# Tuning a minibinder against a DUF3291 protein

The target is a DUF3291 domain-containing protein from a Bacteroidota bacterium, and the sequence used here may be just one domain of it. Its binding site pairs a helix rich in aromatic and positively charged side chains with a neighboring stretch of beta strand.

Target sequence: MVITVTYIKLRSPWKFFRLSLFGFKVQKQLKSEKGFIKLKNTGFGKDHYTLTAWESEGDLKRFSKSGEHAIAMRSSKELSTEIRIYTYNADSLPGWKDAKHLVFKHGKILNFS

The starting binder has 65 residues, arranged as a strand and two helices joined by loops.

Starting binder: FFFFFYFDFEYTKSSKESPKAFLLAAYLQAEPEIRRMARRRGFSRKAVREALRELRETMRELLRQ

Predicted complex (target, then binder):
Amino acid sequence: MVITVTYIKLRSPWKFFRLSLFGFKVQKQLKSEKGFIKLKNTGFGKDHYTLTAWESEGDLKRFSKSGEHAIAMRSSKELSTEIRIYTYNADSLPGWKDAKHLVFKHGKILNFS
Amino acid sequence: FFFFFYFDFEYTKSSKESPKAFLLAAYLQAEPEIRRMARRRGFSRKAVREALRELRETMRELLRQ
């Protein structure tokens, strides 16, 4: 399976409300998304993490470029100062300790003003 | 309970939990927490109003979904 870990550093803790609304809209899309396996979220304050698992890299790429996920990514500059993204192959989902290590060590970094 | 907006959630296609109901409950719990923390932690009245405005606007949009 293909796993993506995303870290989002919010501009303020209450931007979480906006983030969670985008997450809800993405979850609705995921019910019909081919190749989706699982979504996990965790976070506190300004620091939030998302884990998604997919059957193939092609399924992940199609999802990431379309629908509610594309809309959420275009809004990310308003919500956050930093995003980190790491995608890799695995047989099982990582625990959060390992997922956080992977995204900070290997993740591609997007910074916004 | 969302002390400093702690959040932990898991979702699959087979999940029976309603994401909307779960999120609405979290938003409803957040309002009194914002007010209590503002009094105890010294948030400005302006910061509190902005936090509550964003919460209410987000909740209103969620209910339209």
């Amino acid at each position: 399976m293909v796993i993506t870990v995303t870290y989002i550093k919010l501009r303020s803790p209450w931007k979480f409300f906006r983030l969670s609304l985008f997450g809800f809209k993405v979850q609705k899309q995921l019910k019909s998304e081919k190749g989706f396996i699982k979504l996990k979220n965790t976070g506190f304050g300004k620091d939030h993490y998302t884990l998604t698992a997919w059957e193939s890299e092609g399924d992940l790429k199609r999802f990431s470029k379309s629908g509610e996920h594309a809309i959420a990514m275009r809004s990310s500059k308003e919500l956050s100062t930093e995003i980190r993204i790491y995608t890799y192959n695995a047989d099982s989902l990582p625990g959060w300790k390992d997922a956080k290590h992977l995204v900070f060590k290997h993740g591609k970094i997007l910074n916004f003003s | 309970f969302f002390f400093f907006f702690y959040f932990d959630f898991e979702y699959t296609k087979s999940s029976k939990e309603s994401p909307k109901a779960f999120l609405l409950a979290a938003y409803l719990q957040a309002e009194p927490e914002i007010r209590r923390m503002a009094r105890r932690r010294g948030f400005s009245r302006k910061a509190v109003r902005e936090a509550l405005r964003e919460l209410r606007e987000t909740m209103r949009e969620l209910l339209r979904q």

All structures and binding changes below are computational predictions, not experimental observations. Each step makes mutations in the baseline, the best binder so far, and is judged against it.

## 1. D8E and F9K

Together, D8E and F9K are predicted to be strongly deleterious, and the variant cannot be placed reliably. Binder D8 only grazes the target, but F9 rests against target Q27 and forms a backbone hydrogen bond with target N41. Lysine could keep that bond, but may be a poor substitute for a nonpolar ring on this lysine-rich surface.

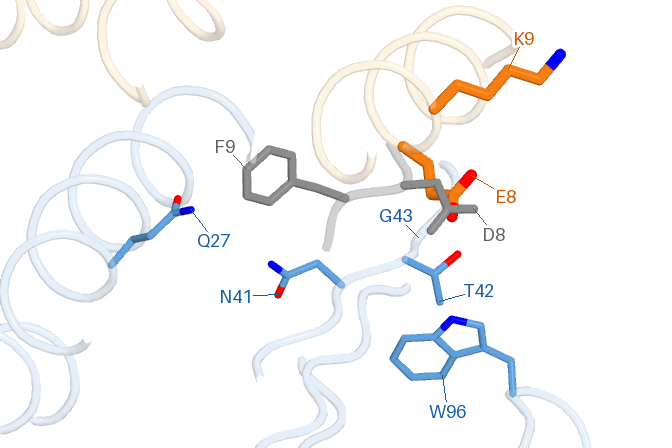
D8E and F9K near target Q27, N41, T42, G43 and W96, with old side chains in gray, new ones in orange and target residues in blue. The close-ups each come from a single predicted structure, whose polar contacts are dashed; the text follows the consensus of the predictions, so the two can differ.

## 2. F9M and A47E

Predicted binding is stronger with F9M and A47E, and both enter the baseline. Binder M9 keeps the contact with target Q27 and the backbone bond to N41, and now nestles against N41 too. A flexible, nonpolar chain may fit here more easily than a ring. Binder position 47, on helix 2, only brushes target W14 before and after, though a contribution from it cannot be excluded.

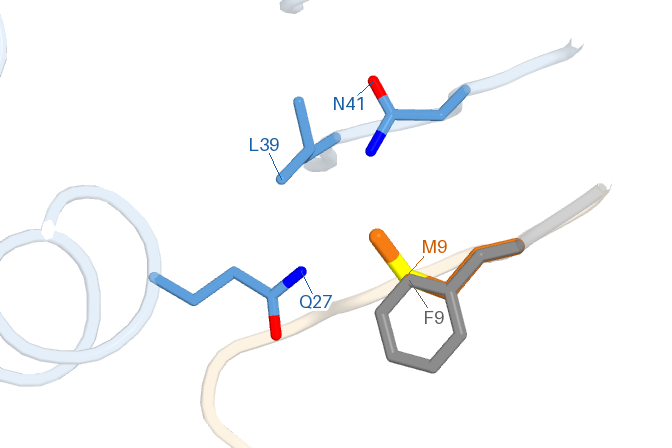
F9M with target Q27, L39 and N41.

## 3. A30V and E57A

A30V with E57A is predicted to be very harmful, leaving no trustworthy model of the complex. In the baseline, binder A30 on helix 1 sits against target F17, while E57 on helix 2 forms a salt bridge with target R18. Branched valine may crowd the ring, and alanine cannot pair with arginine. Either could explain the result.

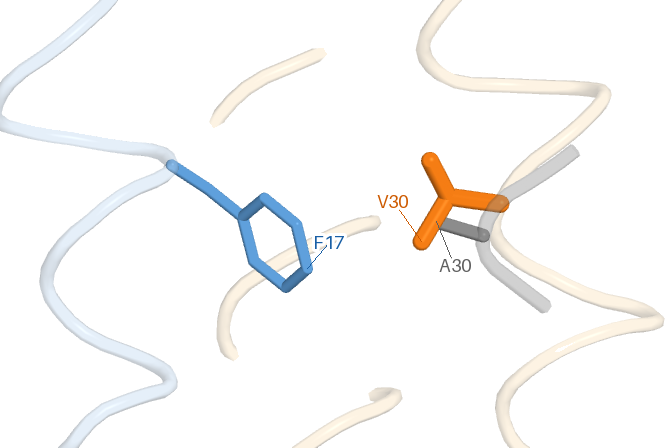
A30V beside target F17.

## 4. E50Q and L62Q

With E50Q and L62Q, predicted binding is much weaker and the binder's placement becomes uncertain. Binder E50 has no consistent target contact at this stage, whereas L62 covers target L21 and F24. Putting a polar amide against that greasy patch is the likelier problem.

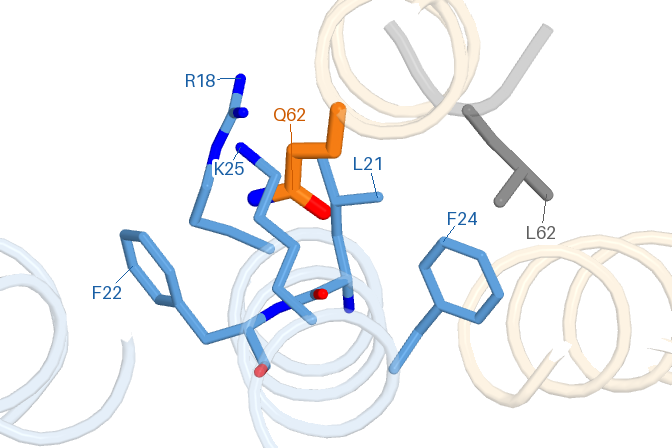
L62Q, laid onto the earlier design's pose, with target R18, L21, F22, F24 and K25.

## 5. A26L and F43L

The pair A26L and F43L is predicted to be beneficial and is carried forward. On binder helix 1, A26 has no lasting contact, but the longer leucine reaches target F16, plausibly burying more nonpolar surface. In the binder's loop, L43 touches target W14 just as phenylalanine does.

Other contacts appear as well: binder M37 meets target W14, binder E50 hydrogen-bonds to target S12, and binder E54 lies against target K15. The benefit may be spread across this region.

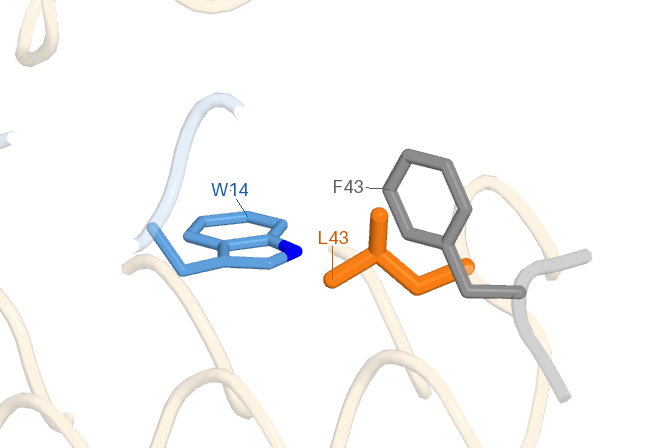
F43L beside target W14.

## 6. D8Y and T12V

D8Y and T12V make predicted binding weaker. Binder D8 skims target N41, T42 and W96, and T12 leans on target K38, but neither replacement holds a stable contact. The binder's F5, Y6 and F7 also lose contacts with target W14, F44 and F16, respectively, suggesting that the whole strand sits less well.

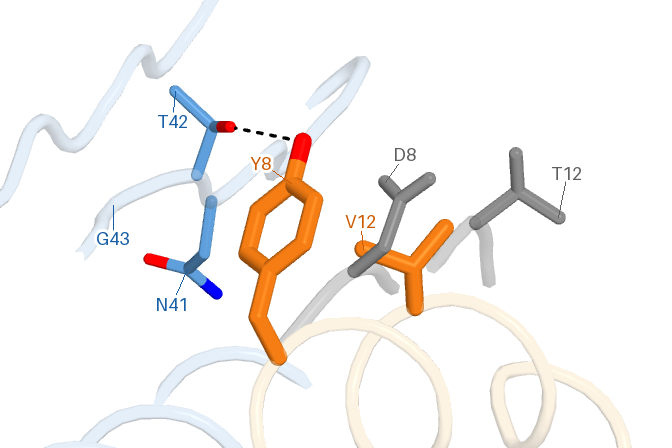
D8Y and T12V, with the old binder laid onto the new pose, near target N41, T42 and G43.

## 7. L55Y and E57M

Combining L55Y and E57M is predicted to be deleterious. Tyrosine at binder position 55 still touches target F17, so its extra bulk brings no new partner. Methionine at 57 gives up the salt bridge and hardly reaches target R18. As in step 3, losing this acid accompanies a setback, though never as the only mutation.

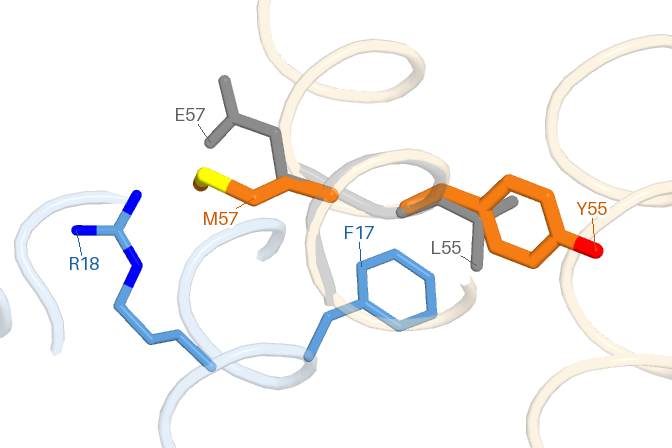
L55Y and E57M with target F17 and R18.

## 8. A30I and E54D

Predicted binding is far weaker after A30I and E54D. Binder I30 still contacts target F17. Binder E54 lies along target W14 and K15 and forms a salt bridge with K15, but the shorter aspartate loses all of this and merely brushes F17.

Binder E50 also lets go of target S12 and W14, and binder E57 of target R18. Aspartate may lack the reach, or isoleucine may nudge the helices out of position.

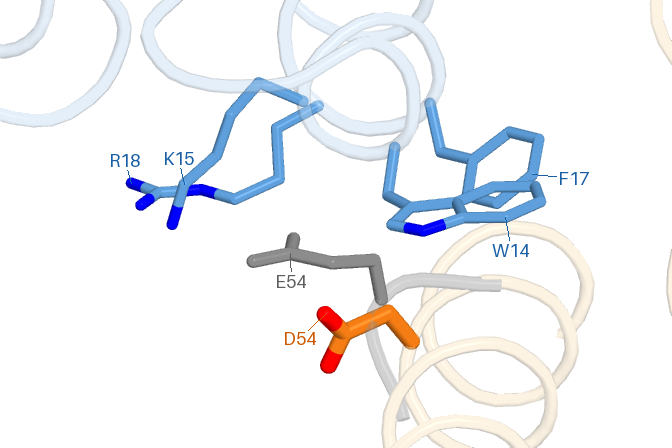
E54D with target W14, K15, F17 and R18.

## 9. K20N and Y27F

K20N plus Y27F is predicted to be severely harmful. Binder Y27, on helix 1, hydrogen-bonds to target S20 and to the backbone of target F17. Phenylalanine keeps the ring contact with F17 but, lacking the hydroxyl, loses those bonds. Meanwhile, the short asparagine at binder position 20 scarcely reaches target F24, which the long lysine lies against. Both losses probably matter.

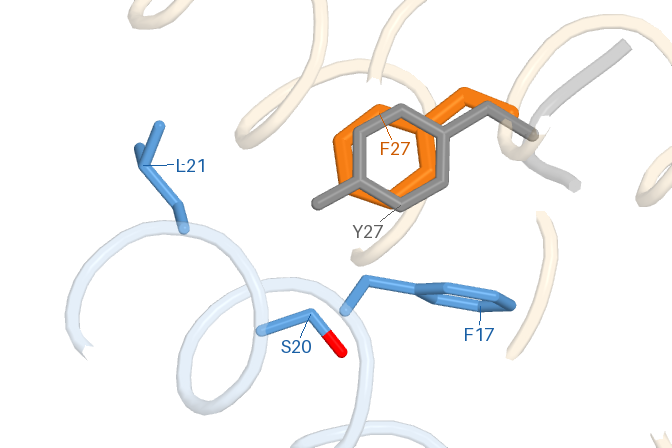
Y27F with target F17, S20 and L21.

## 10. K16V and P19T

K16V and P19T are predicted to be helpful, and the baseline takes both. Near the start of binder helix 1, K16 has no regular partner, whereas valine tucks against target F24, Q27, K28 and K31. Removing a positive charge beside those lysines may also help. Binder T19 keeps proline's contact with target F24 and adds a hydrogen bond to Q27.

Nearby, binder Y11 trades its contact with target F36 for one with G23 and gains hydrogen bonds to target Q27 and N41. Binder M9 and K13 release target Q27 and K31, respectively.

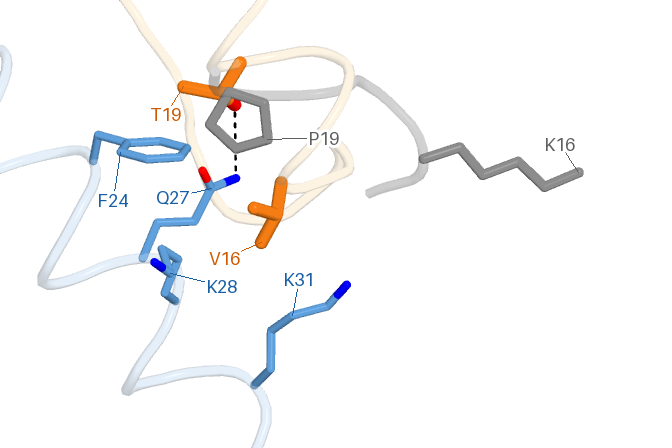
P19T and K16V with target F24, Q27, K28 and K31.

## 11. T19Q and E61L

The modelled effect of T19Q and E61L is weaker binding. Binder Q19 still touches target F24 but loses threonine's hold on Q27, and binder Y11 shifts back toward target F36. On helix 2, L61 keeps the contact with target L21 but forfeits the salt bridge to K25. Each mutation removes a polar interaction, a plausible source of the decline.

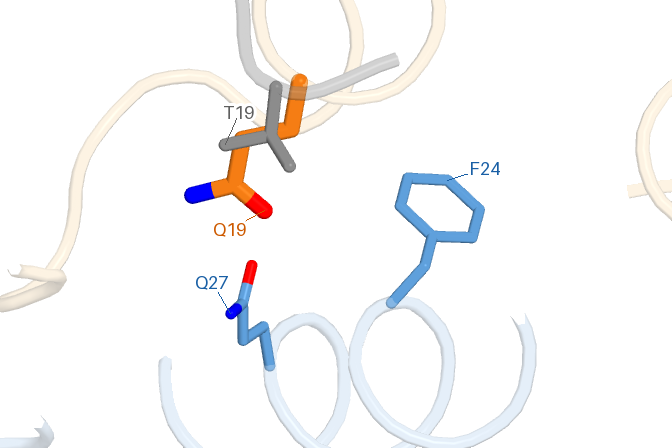
T19Q with target F24 and Q27.

## 12. F3M and Y11W

F3M with Y11W is predicted to be neutral, so the baseline stays. Binder F3 only skims target F44, leaving little for methionine to lose. Tryptophan at binder position 11 retains hydrogen bonds to target Q27, L39 and N41 and extends to F24 and K40. There seems to be room for a larger ring, but no clear reward.

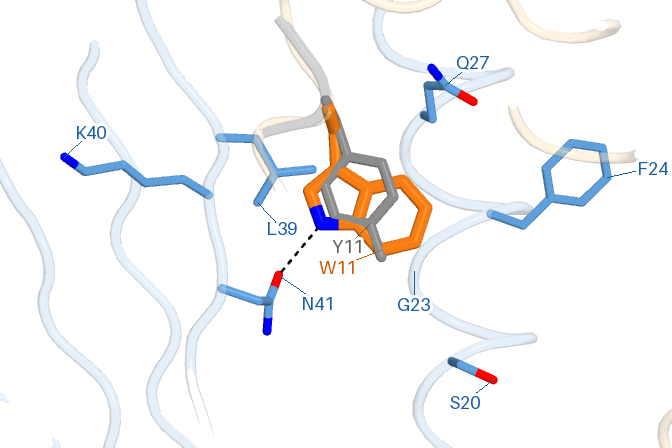
Y11W with target S20, G23, F24, Q27, L39, K40 and N41.

## 13. F3S and I34W

Predicted binding becomes much weaker with F3S and I34W. Serine loses only binder F3's marginal contact with target F44. Binder I34, on helix 1, spans target W14 and F17, but tryptophan touches W14 alone. Binder E50 and E54 also come away from W14, and E54 from target K15. The bulky indole probably disrupts a close fit.

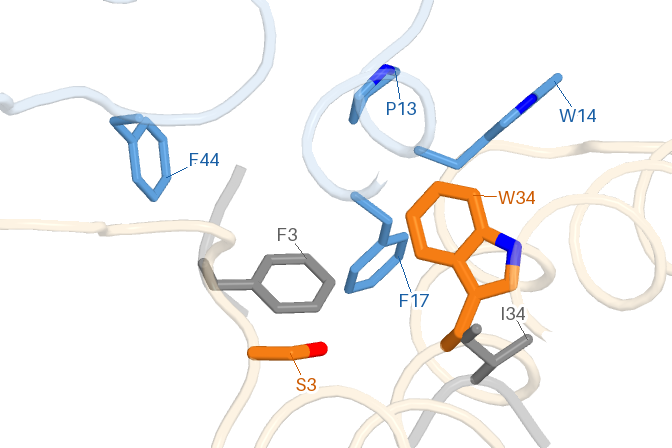
I34W and F3S with target P13, W14, F17 and F44.

## 14. F7K and E50W

F7K and E50W together are predicted to be harmful. Binder F7 rests on target F16 and N41 and pairs its backbone with G43. Lysine loses that hold and only grazes N41 and T42, while binder Y6 moves from target F44 to F16 and N41, suggesting a displaced strand. Binder W50 touches target S12, W14 and K15, but lacks glutamate's hydrogen bond to S12.

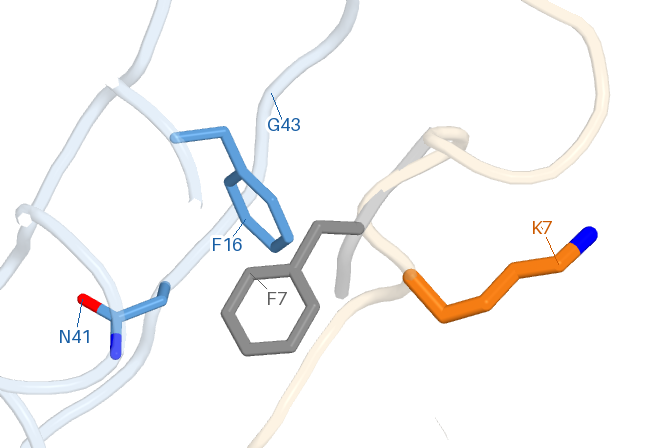
F7K with target F16, N41 and G43.

## 15. A30G and E61Y

A30G paired with E61Y is predicted to be highly deleterious, and no dependable binding pose emerges. Glycine removes the methyl group facing target F17 and tends to destabilize helices. Tyrosine cannot reproduce binder E61's salt bridge with target K25. Larger and smaller residues at binder position 30 have now fared badly, though always alongside the loss of a helix 2 glutamate.

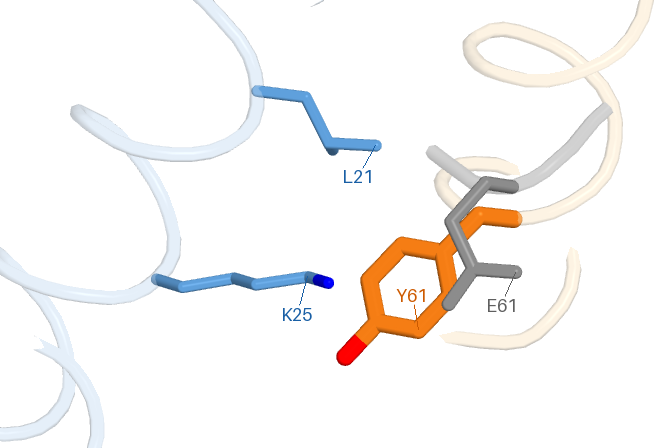
E61Y with target L21 and K25.

## 16. E10D and T58A

E10D and T58A give stronger predicted binding, and both join the baseline. On the binder's strand, D10 keeps the salt bridge to target K38 and the contact with K40. On helix 2, A58 stays against target F17 but no longer touches L21.

Binder T12 gains a backbone bond with target L39, and binder Y27 a hydrogen bond to the backbone of target L21, while binder Y11 loses its bond to target N41. Smaller side chains may let the partners settle closer, and alanine suits helices well, but neither mutation can be credited alone.

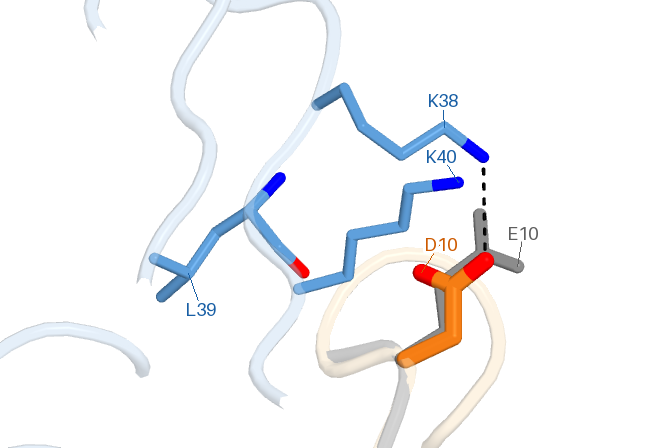
E10D with target K38, L39 and K40.

## 17. F1Q and F5L

F1Q and F5L are predicted to be harmless but bring no gain, so neither is kept. Binder position 1 stays clear of the target either way. Binder L5 loses phenylalanine's packing against target P13 and G45, yet keeps the F44 contact and the backbone bond to G45, which may be enough.

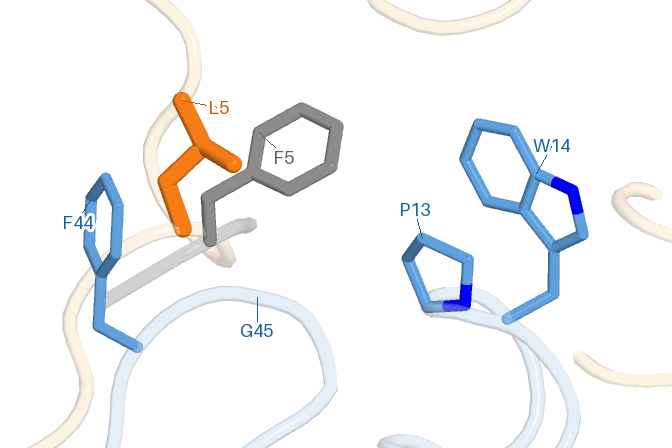
F5L with target P13, W14, F44 and G45.

## What this target favors

The best design is the baseline from step 16, carrying F9M, E10D, K16V, P19T, A26L, F43L, A47E and T58A. Its modelled interface is confident, and its predicted binding is much stronger than the starting binder's.

Final binder: FFFFFYFDMDYTKSSVESTKAFLLALYLQAEPEIRRMARRRGLSRKEVREALRELREAMRELLRQ

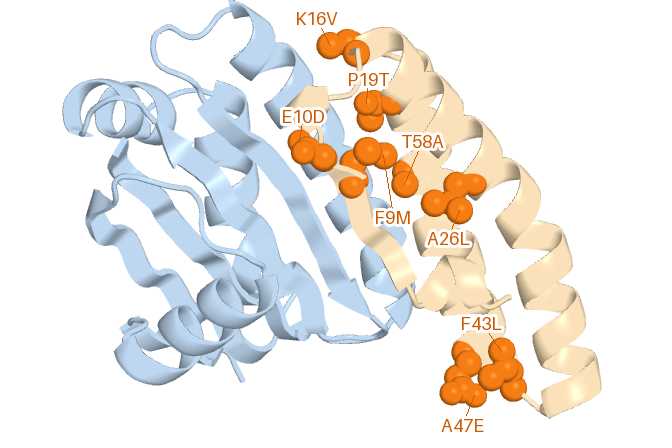
The final complex, with the target in pale blue, the binder in pale orange and side chains that differ from the start as orange spheres.

Because the mutations come in pairs, advice on single positions is an inference. The predictions favor a binder strand that pairs its backbone with target L39, N41, G43 and G45. It does best with phenylalanine at position 7, methionine at 9, an acid at 10 facing target K38, and an aromatic ring at 11.

Against the target's helix, the predictions favor nonpolar side chains of the appropriate size. Binder L26 meets target F16, binder A30, I34, L55 and A58 surround target F17, and binder L62 covers target L21 and F24. Binder V16 and T19 engage target F24 and Q27, while the hydroxyl of binder Y27 ties into target S20 and the nearby backbone. Glutamates at binder positions 54, 57 and 61 complement target K15, R18 and K25.

The models argue against lysine at binder positions 7 or 9, resizing A30, enlarging I34, making L62 polar, dropping the Y27 hydroxyl, and shortening or neutralizing those three glutamates.